Nanobody variants against a bacterial RNA-binding S4 domain-containing protein

This site on a bacterial RNA-binding S4 domain-containing protein posed a mixed chemical problem. Leucines, valines and a tryptophan offered nonpolar surface to bury, but among them lay a glutamate and exposed loop backbone, polar groups that need new partners when a binder displaces their water.

Target sequence: MNSVEHREIRLDQFLKVEGLVGTGGQAKLLIQAGEVLVNGQIETRRRRKLDPGDVVQWGVVRVVVAAPLEGTENRP

Starting nanobody (VHH) sequence: QLQLVESGGGLVQAGGSMRLSCAASRNIENYIMGWHRQAPGKQRELVAKIIFRLTYYADSVKGRFTISRDNTKNTVYLQMNSLKVEDTAVYYCAAKWVGGDFPYWGQGTQVTVSS

Predicted structure:
């Protein structure tokens, strides 16, 4: 398994992985309704790719996109 | 038309606990549900809100209040612990459709915290 290539995460996947929604449909609804900010700007594209350090917000709830689980290894 | 009815308010001593309920007239799964409060002479302020598994709390209540919902009962709750005199207010249940700007409001329930 090549875990490096699976560290690109889409906004809808991120909301699910972080446990903020239970389903992709819930993520889609929230994102497409303009309720979610990425780096301070409304993001309506559910497939928006996220990089480590990106900030995902709903109101004042902020979650910073972390590096992969083995993100302490010597990979960019 | 979404109707909201709050209950559970009353008088409580400081340090005590109280649970508010908000019954909705229809399914609330895809609504942003919230609790607001208004103390005498002050503007109404957001206390907590919930959509799906996302929650928000005002700094003044974080760690003491918990919002939750039971979609099968169309009901939202606010568990208030470690109550302080400054929590005295009328508490309002509110809802808005995700992406909408038309909040629905209940009539409010009084919470009075005595020292």
């Amino acid at each position: 398994m090549n875990s490096v290539e699976h560290r690109e995460i889409r906004l809808d996947q991120f909301l699910k992985v972080e446990g903020l929604v239970g389903t992709g449909g819930q993520a889609k609804l929230l994102i497409q309704a303009g309720e979610v900010l990425v780096n301070g700007q409304i993001e309506t594209r559910r497939r928006r790719k996220l990089d480590p350090g990106d900030v995902v917000q709903w109101g004042v709830v902020r979650v910073v996109v972390a590096a992969p689980l083995e993100g302490t290894e010597n990979r960019p | 038309q979404l109707q909201l009815v709050e209950s559970g308010g009353g008088l409580v001593q400081a340090g005590g606990s109280m649970r508010l309920s908000c019954a909705a007239s229809r399914n609330i799964e895809n609504y942003i549900m919230g609790w607001h409060r208004q103390a005498p002479g002050k503007q109404r302020e957001l206390v907590a809100k919930i959509i799906f598994r996302l929650t928000y709390y005002a700094d003044s209540v974080k760690g003491r209040f918990t919002i939750s919902r039971d979609n099968t009962k169309n009901t939202v709750y606010l568990q208030m612990n470690s109550l302080k005199v400054e929590d005295t207010a009328v508490y309002y249940c509110a809802a808005k459709w995700v992406g909408g700007d038309f909040p629905y409001w209940g009539q409010g329930t009084q919470v009075t915290v005595s020292s």

Numbering runs sequentially along each chain and follows no antibody scheme. At the start, the binder's CDR2 lay against the target's L20, V21, L30 and W58, CDR1 and CDR3 met the target's L29, and binder K96 formed a salt bridge with target E35. All structures and binding changes described here were computed, and none was measured. Each mutant was compared with its parent, the best design up to that point.

1. For the Y56->N mutant, the predicted strength of binding stayed about the same. In CDR2, the tyrosine had rested on the target's V60. The asparagine touched target W58 and V60 and hydrogen-bonded to the backbone of W58, V60 and V61, while binder V98 lost contact with target L30. Gains and losses may have cancelled, and the parent was kept.

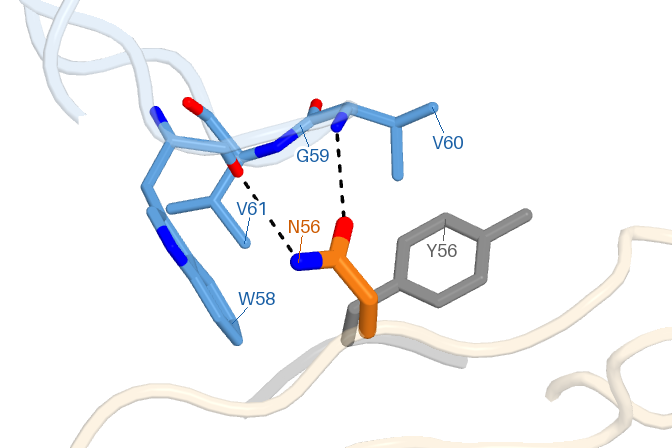
Y56->N beside target W58, V60 and V61, with the old side chain gray, the new one orange and target residues blue. Only one of the repeated predictions is pictured each time, with dashes for its possible hydrogen bonds; a bond that most other predictions lack is treated as absent in the text.

2. In terms of predicted binding, V98->P was an improvement over the parent. This CDR3 valine had packed against L29 and L30 of a target helix, and proline kept both while also reaching target E35. The binder's neighboring W97 gained contact with L29. Proline restricts the backbone and may have held the loop in a suitable shape. The replacement was carried forward.

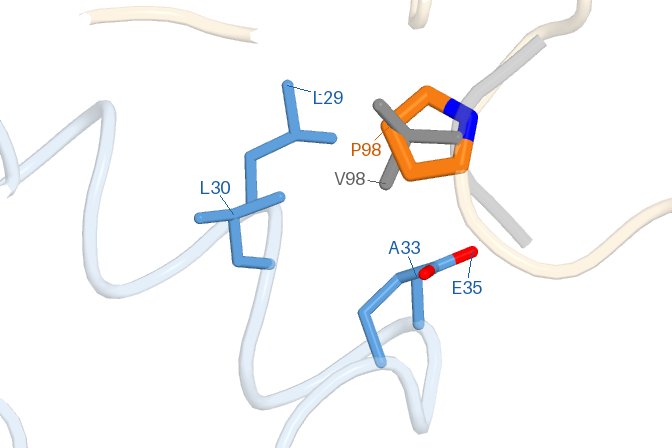
V98->P beside target L29, L30, A33 and E35.

3. F52->R gave a binder predicted to be far looser than the parent. The CDR2 phenylalanine had sat against the target's V21, Q26 and L30, whereas the mutant could not be placed reliably on the target. A charged, flexible side chain probably suited this largely nonpolar patch poorly, and F52 stayed.

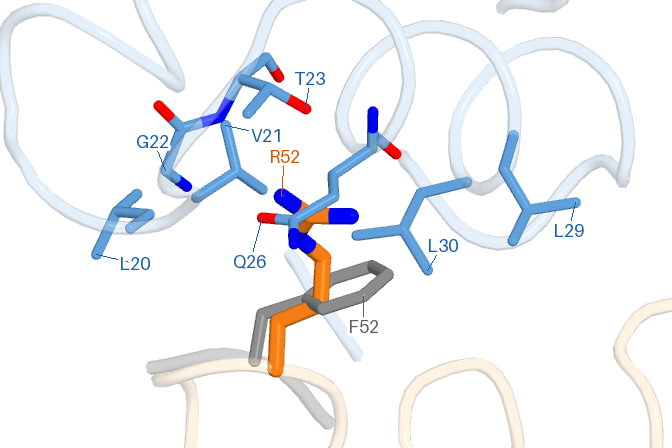
F52->R, laid onto the parent's pose, near target V21, Q26, L29 and L30.

4. With F52->Y, the computed strength of binding held roughly steady. Tyrosine met the same target residues as phenylalanine: V21, Q26 and L30. This suggested that the aromatic ring did the work and the hydroxyl added little. The parent was unchanged.

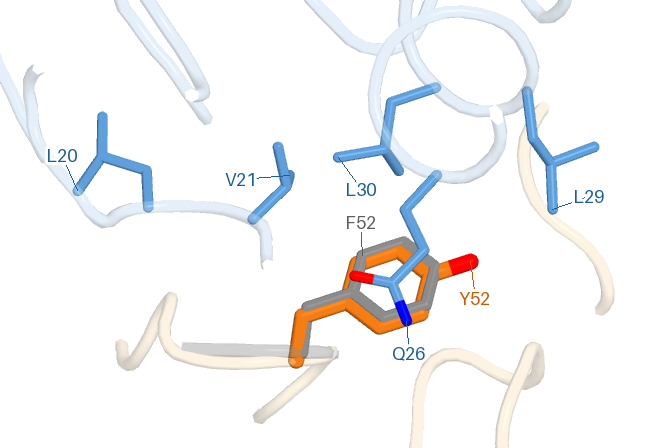
F52->Y beside target V21, Q26, L29 and L30.

5. In modelled binding, L54->Y with Y56->L was a large step backward from the parent. In CDR2, L54 had contacted the target's L20 and W58, and Y56 its V60. No dependable arrangement emerged for the mutant, which was dropped. Tyrosine may have been too bulky at position 54, but the two effects could not be separated.

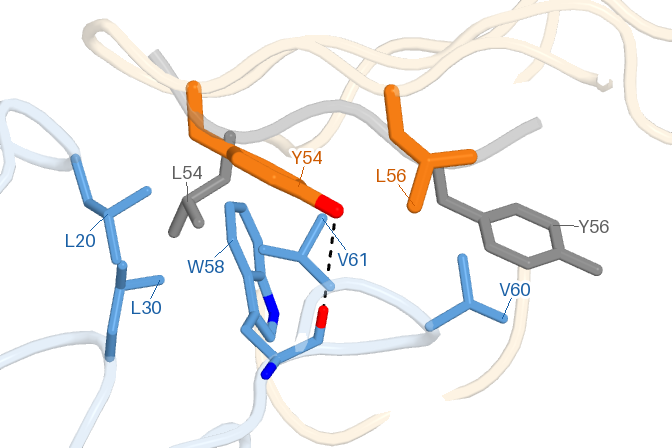
L54->Y and Y56->L near target L20, W58 and V60.

6. Combining I32->F with F52->Y produced a binder expected to be much looser than the parent. I32 in CDR1 had lain against target E35 and W58, and F52 against V21, Q26 and L30, but the mutant's position was uncertain. Since F52->Y alone had been tolerated, the likely cause was crowding by the new ring at position 32, alone or together with the tyrosine. Neither was kept.

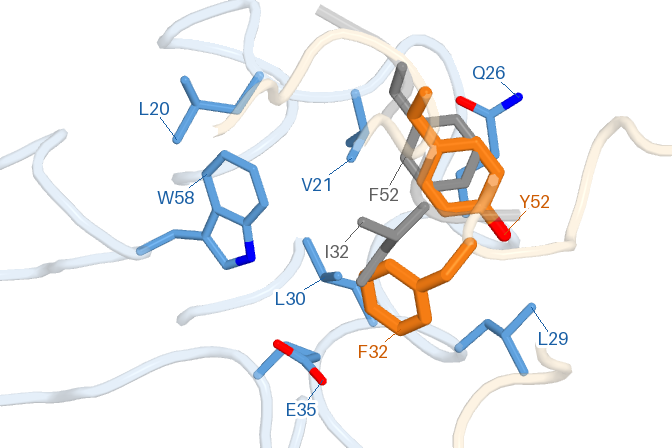
I32->F and F52->Y near target V21, Q26, L30, E35 and W58.

7. For the I50->Y mutant, the predicted strength of binding fell sharply. This CDR2 isoleucine had only grazed the target's W58, yet the mutant had no well-defined docking geometry. Direct contacts did not explain the loss, though the larger residue may have disturbed the support for CDR2. I50 was retained.

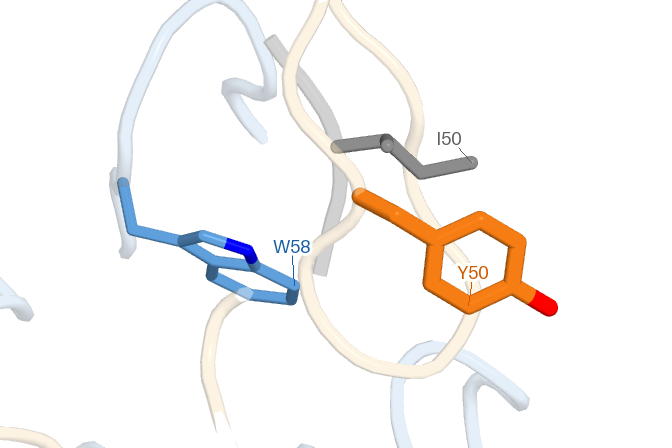
I50->Y near target W58.

8. For computed binding, F52->I with G99->A was a major setback relative to the parent. F52 had covered target V21, Q26 and L30, and G99 in CDR3 had made a backbone hydrogen bond to target E35. The mutant complex was too uncertain to read and was set aside. Losing the flat ring, adding a methyl group to the glycine, or both could have been responsible.

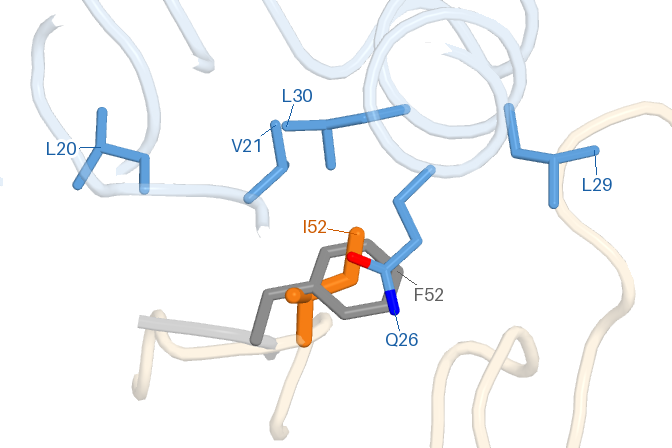
F52->I near target V21, Q26, L29 and L30.

9. W97->E yielded a binder predicted to be tighter than the parent. The CDR3 tryptophan had leaned on the target's L29, while glutamate made no lasting contact with the target, so the contacts did not account for the gain. Perhaps this position was better filled by a polar residue facing water. E97 joined P98 in the new parent.

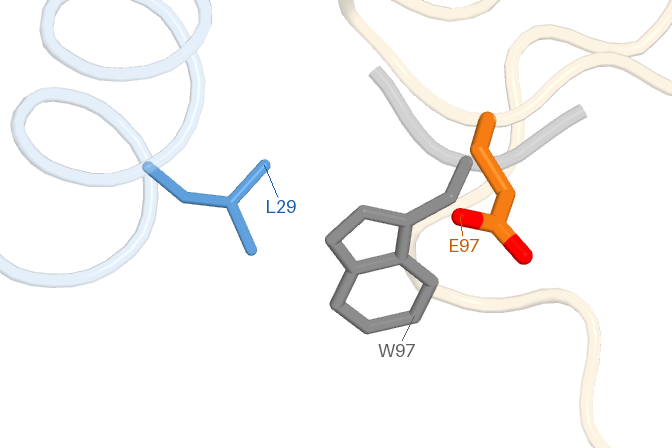
W97->E near target L29.

10. With K49->I and P98->V together, the modelled strength of binding dropped steeply. K49 in CDR2 had lain against target W58, and P98 against L29 and E35, and no trustworthy placement was found without them. Undoing the proline plausibly contributed. Lysine also pairs well with aromatic rings, but its replacement was not tested alone. The parent stood.

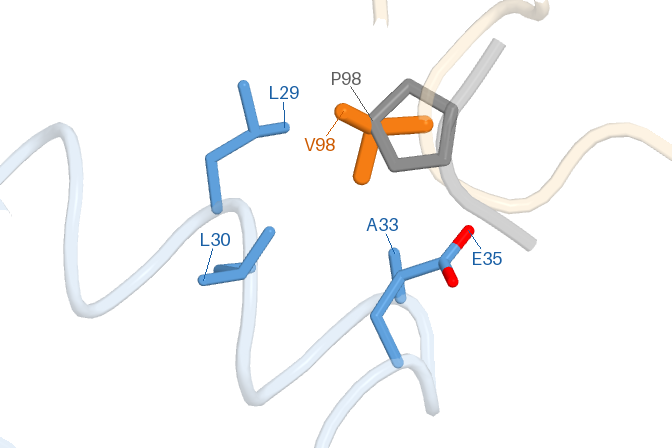
P98->V near target L29, L30, A33 and E35.

11. In terms of predicted binding, R53->D was a step backward from the parent. The CDR2 arginine had touched G19 and L20 in a target loop and formed a backbone-to-backbone hydrogen bond with L20. Aspartate kept both interactions with L20 but lost G19. A short, negatively charged side chain may have sat poorly near the loop's carbonyls, and it was not adopted.

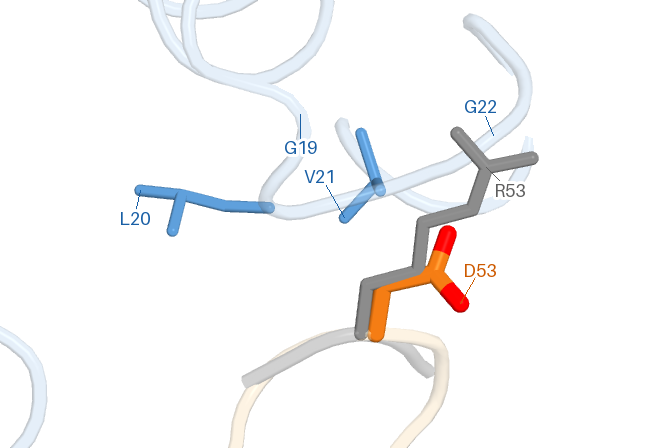
R53->D beside target G19, L20, V21 and G22.

12. I51->L with L54->V left a binder expected to be far looser than the parent. These CDR2 residues had both contacted the target's W58, with I51 also on L30 and L54 on L20. The mutant found no convincing fit and was discarded. Both replacements were still hydrophobic, which suggested that branching or reach mattered at one or both positions.

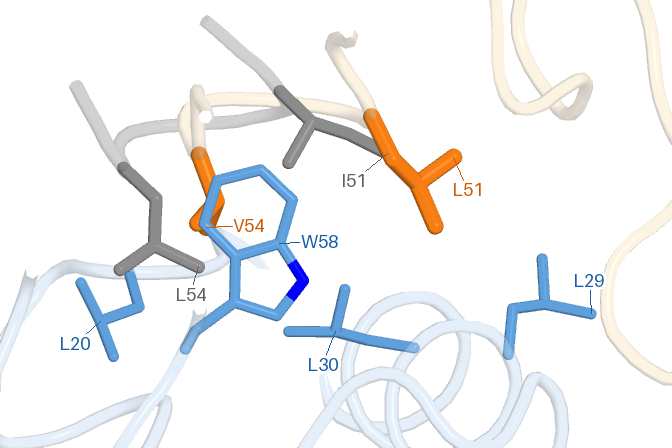
I51->L and L54->V near target L20, L30 and W58.

13. For the mutant carrying I32->E and L54->F, the computed strength of binding shrank greatly. I32 had met target E35 and W58, and L54 had met L20 and W58, but the new contacts could not be assigned reliably. Charge repulsion from E35 and crowding at position 54 were both plausible, and neither replacement was carried forward.

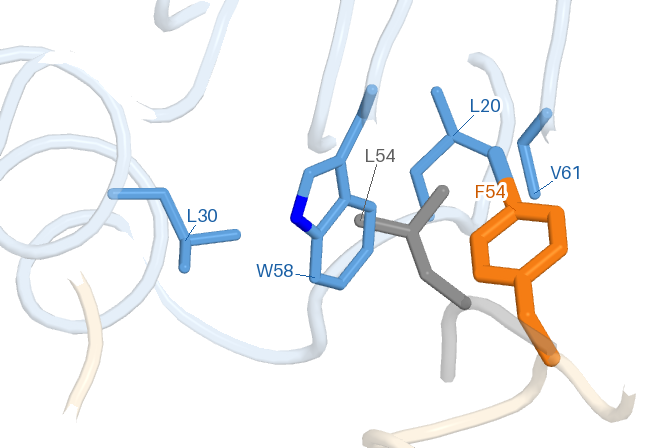
L54->F near target L20, L30, W58 and V61.

14. In modelled binding, R53->G with Y56->E was an advance on the parent. Glycine gave up the arginine's packing against target G19 and L20 but preserved the backbone hydrogen bond with L20. Glutamate stayed against target V60, as tyrosine had, and added a hydrogen bond to its backbone. Neither could be credited alone, especially as the backbone bonds of Y56->N had brought no clear gain. Both entered the parent.

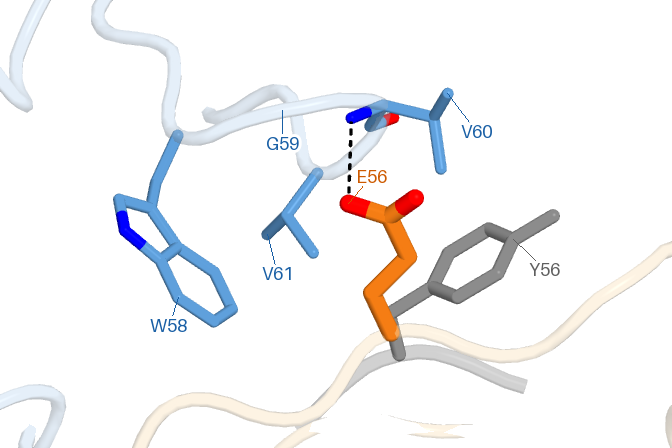
Y56->E beside target W58, G59, V60 and V61.

15. G99->M gave a binder predicted to be much looser than the parent. Methionine touched the target's A33, but the glycine's backbone hydrogen bond to target E35 disappeared, as did the salt bridge from binder K96. Binder I32 also lost target W58, and binder F52 lost target L29. Making room for a side chain apparently shifted the wider interface, and G99 remained.

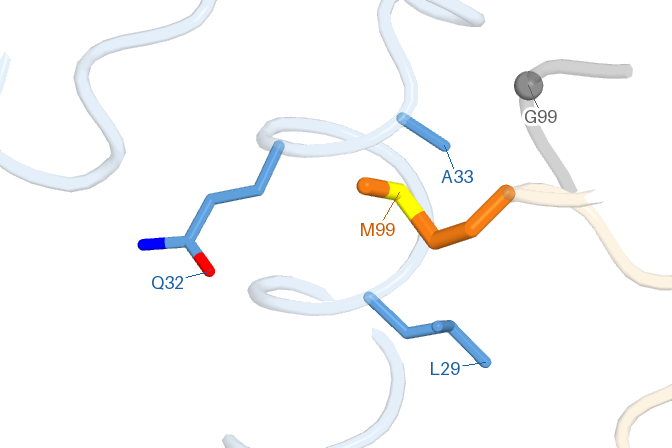
G99->M near target L29, Q32 and A33, with the parent laid onto the mutant's pose.

16. For the L54->S mutant, the expected strength of binding declined severely. Leucine had spanned the target's L20 and W58, and with serine no reliable complex emerged. A small polar side chain probably left that nonpolar surface uncovered. The parent was kept.

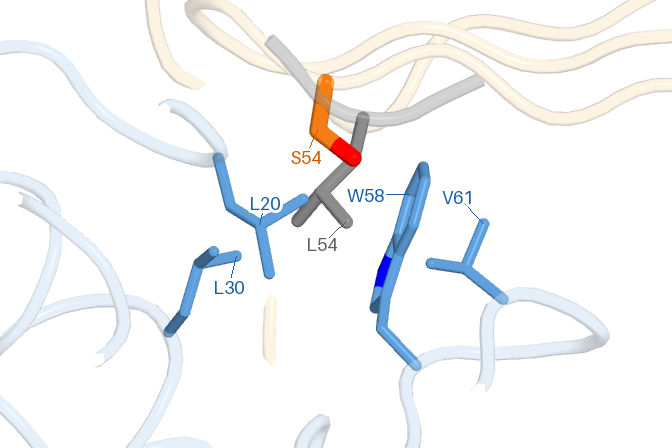
L54->S near target L20, L30, W58 and V61.

The best design overall came from mutant 14 and carried R53->G, Y56->E, W97->E and V98->P. It was predicted to bind far better than the start, with moderate confidence in the modelled interface.

Final sequence: QLQLVESGGGLVQAGGSMRLSCAASRNIENYIMGWHRQAPGKQRELVAKIIFGLTEYADSVKGRFTISRDNTKNTVYLQMNSLKVEDTAVYYCAAKEPGGDFPYWGQGTQVTVSS

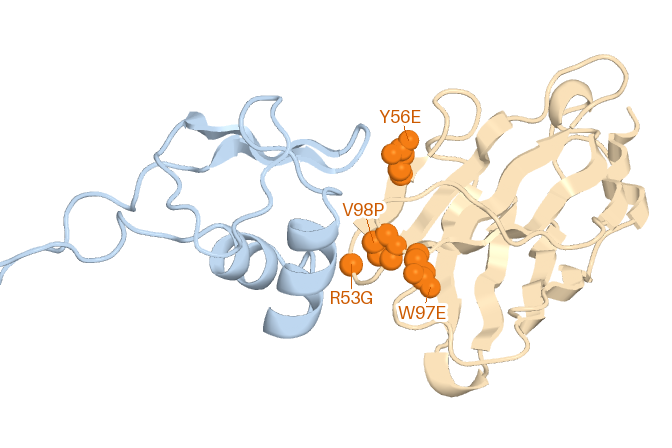
The final complex, with the target pale blue, the binder pale orange and the side chains that differ from the start as orange spheres.

The predictions favored a closely fitted nonpolar center, with the binder's I32, K49, I51 and L54 around the target's W58, and phenylalanine or tyrosine at position 52 against target V21, Q26 and L30. In CDR3 they favored proline at 98 against the target helix, K96 and G99 as polar partners for target E35, and glutamate over tryptophan at 97. Binder positions 53 and 56 allowed more variety. Glycine and glutamate did best there as a pair, each hydrogen-bonding to target backbone.

The predictions argued against arginine at binder position 52, aspartate at 53, tyrosine at 50, serine at 54 and methionine at 99. Every mutant that altered L54 fared much worse, as did those altering I32, K49 or I51, although those three were only changed alongside another residue. Even hydrophobic replacements in this center carried risk, so the modelled site appeared to want a particular side-chain shape as well as nonpolar character.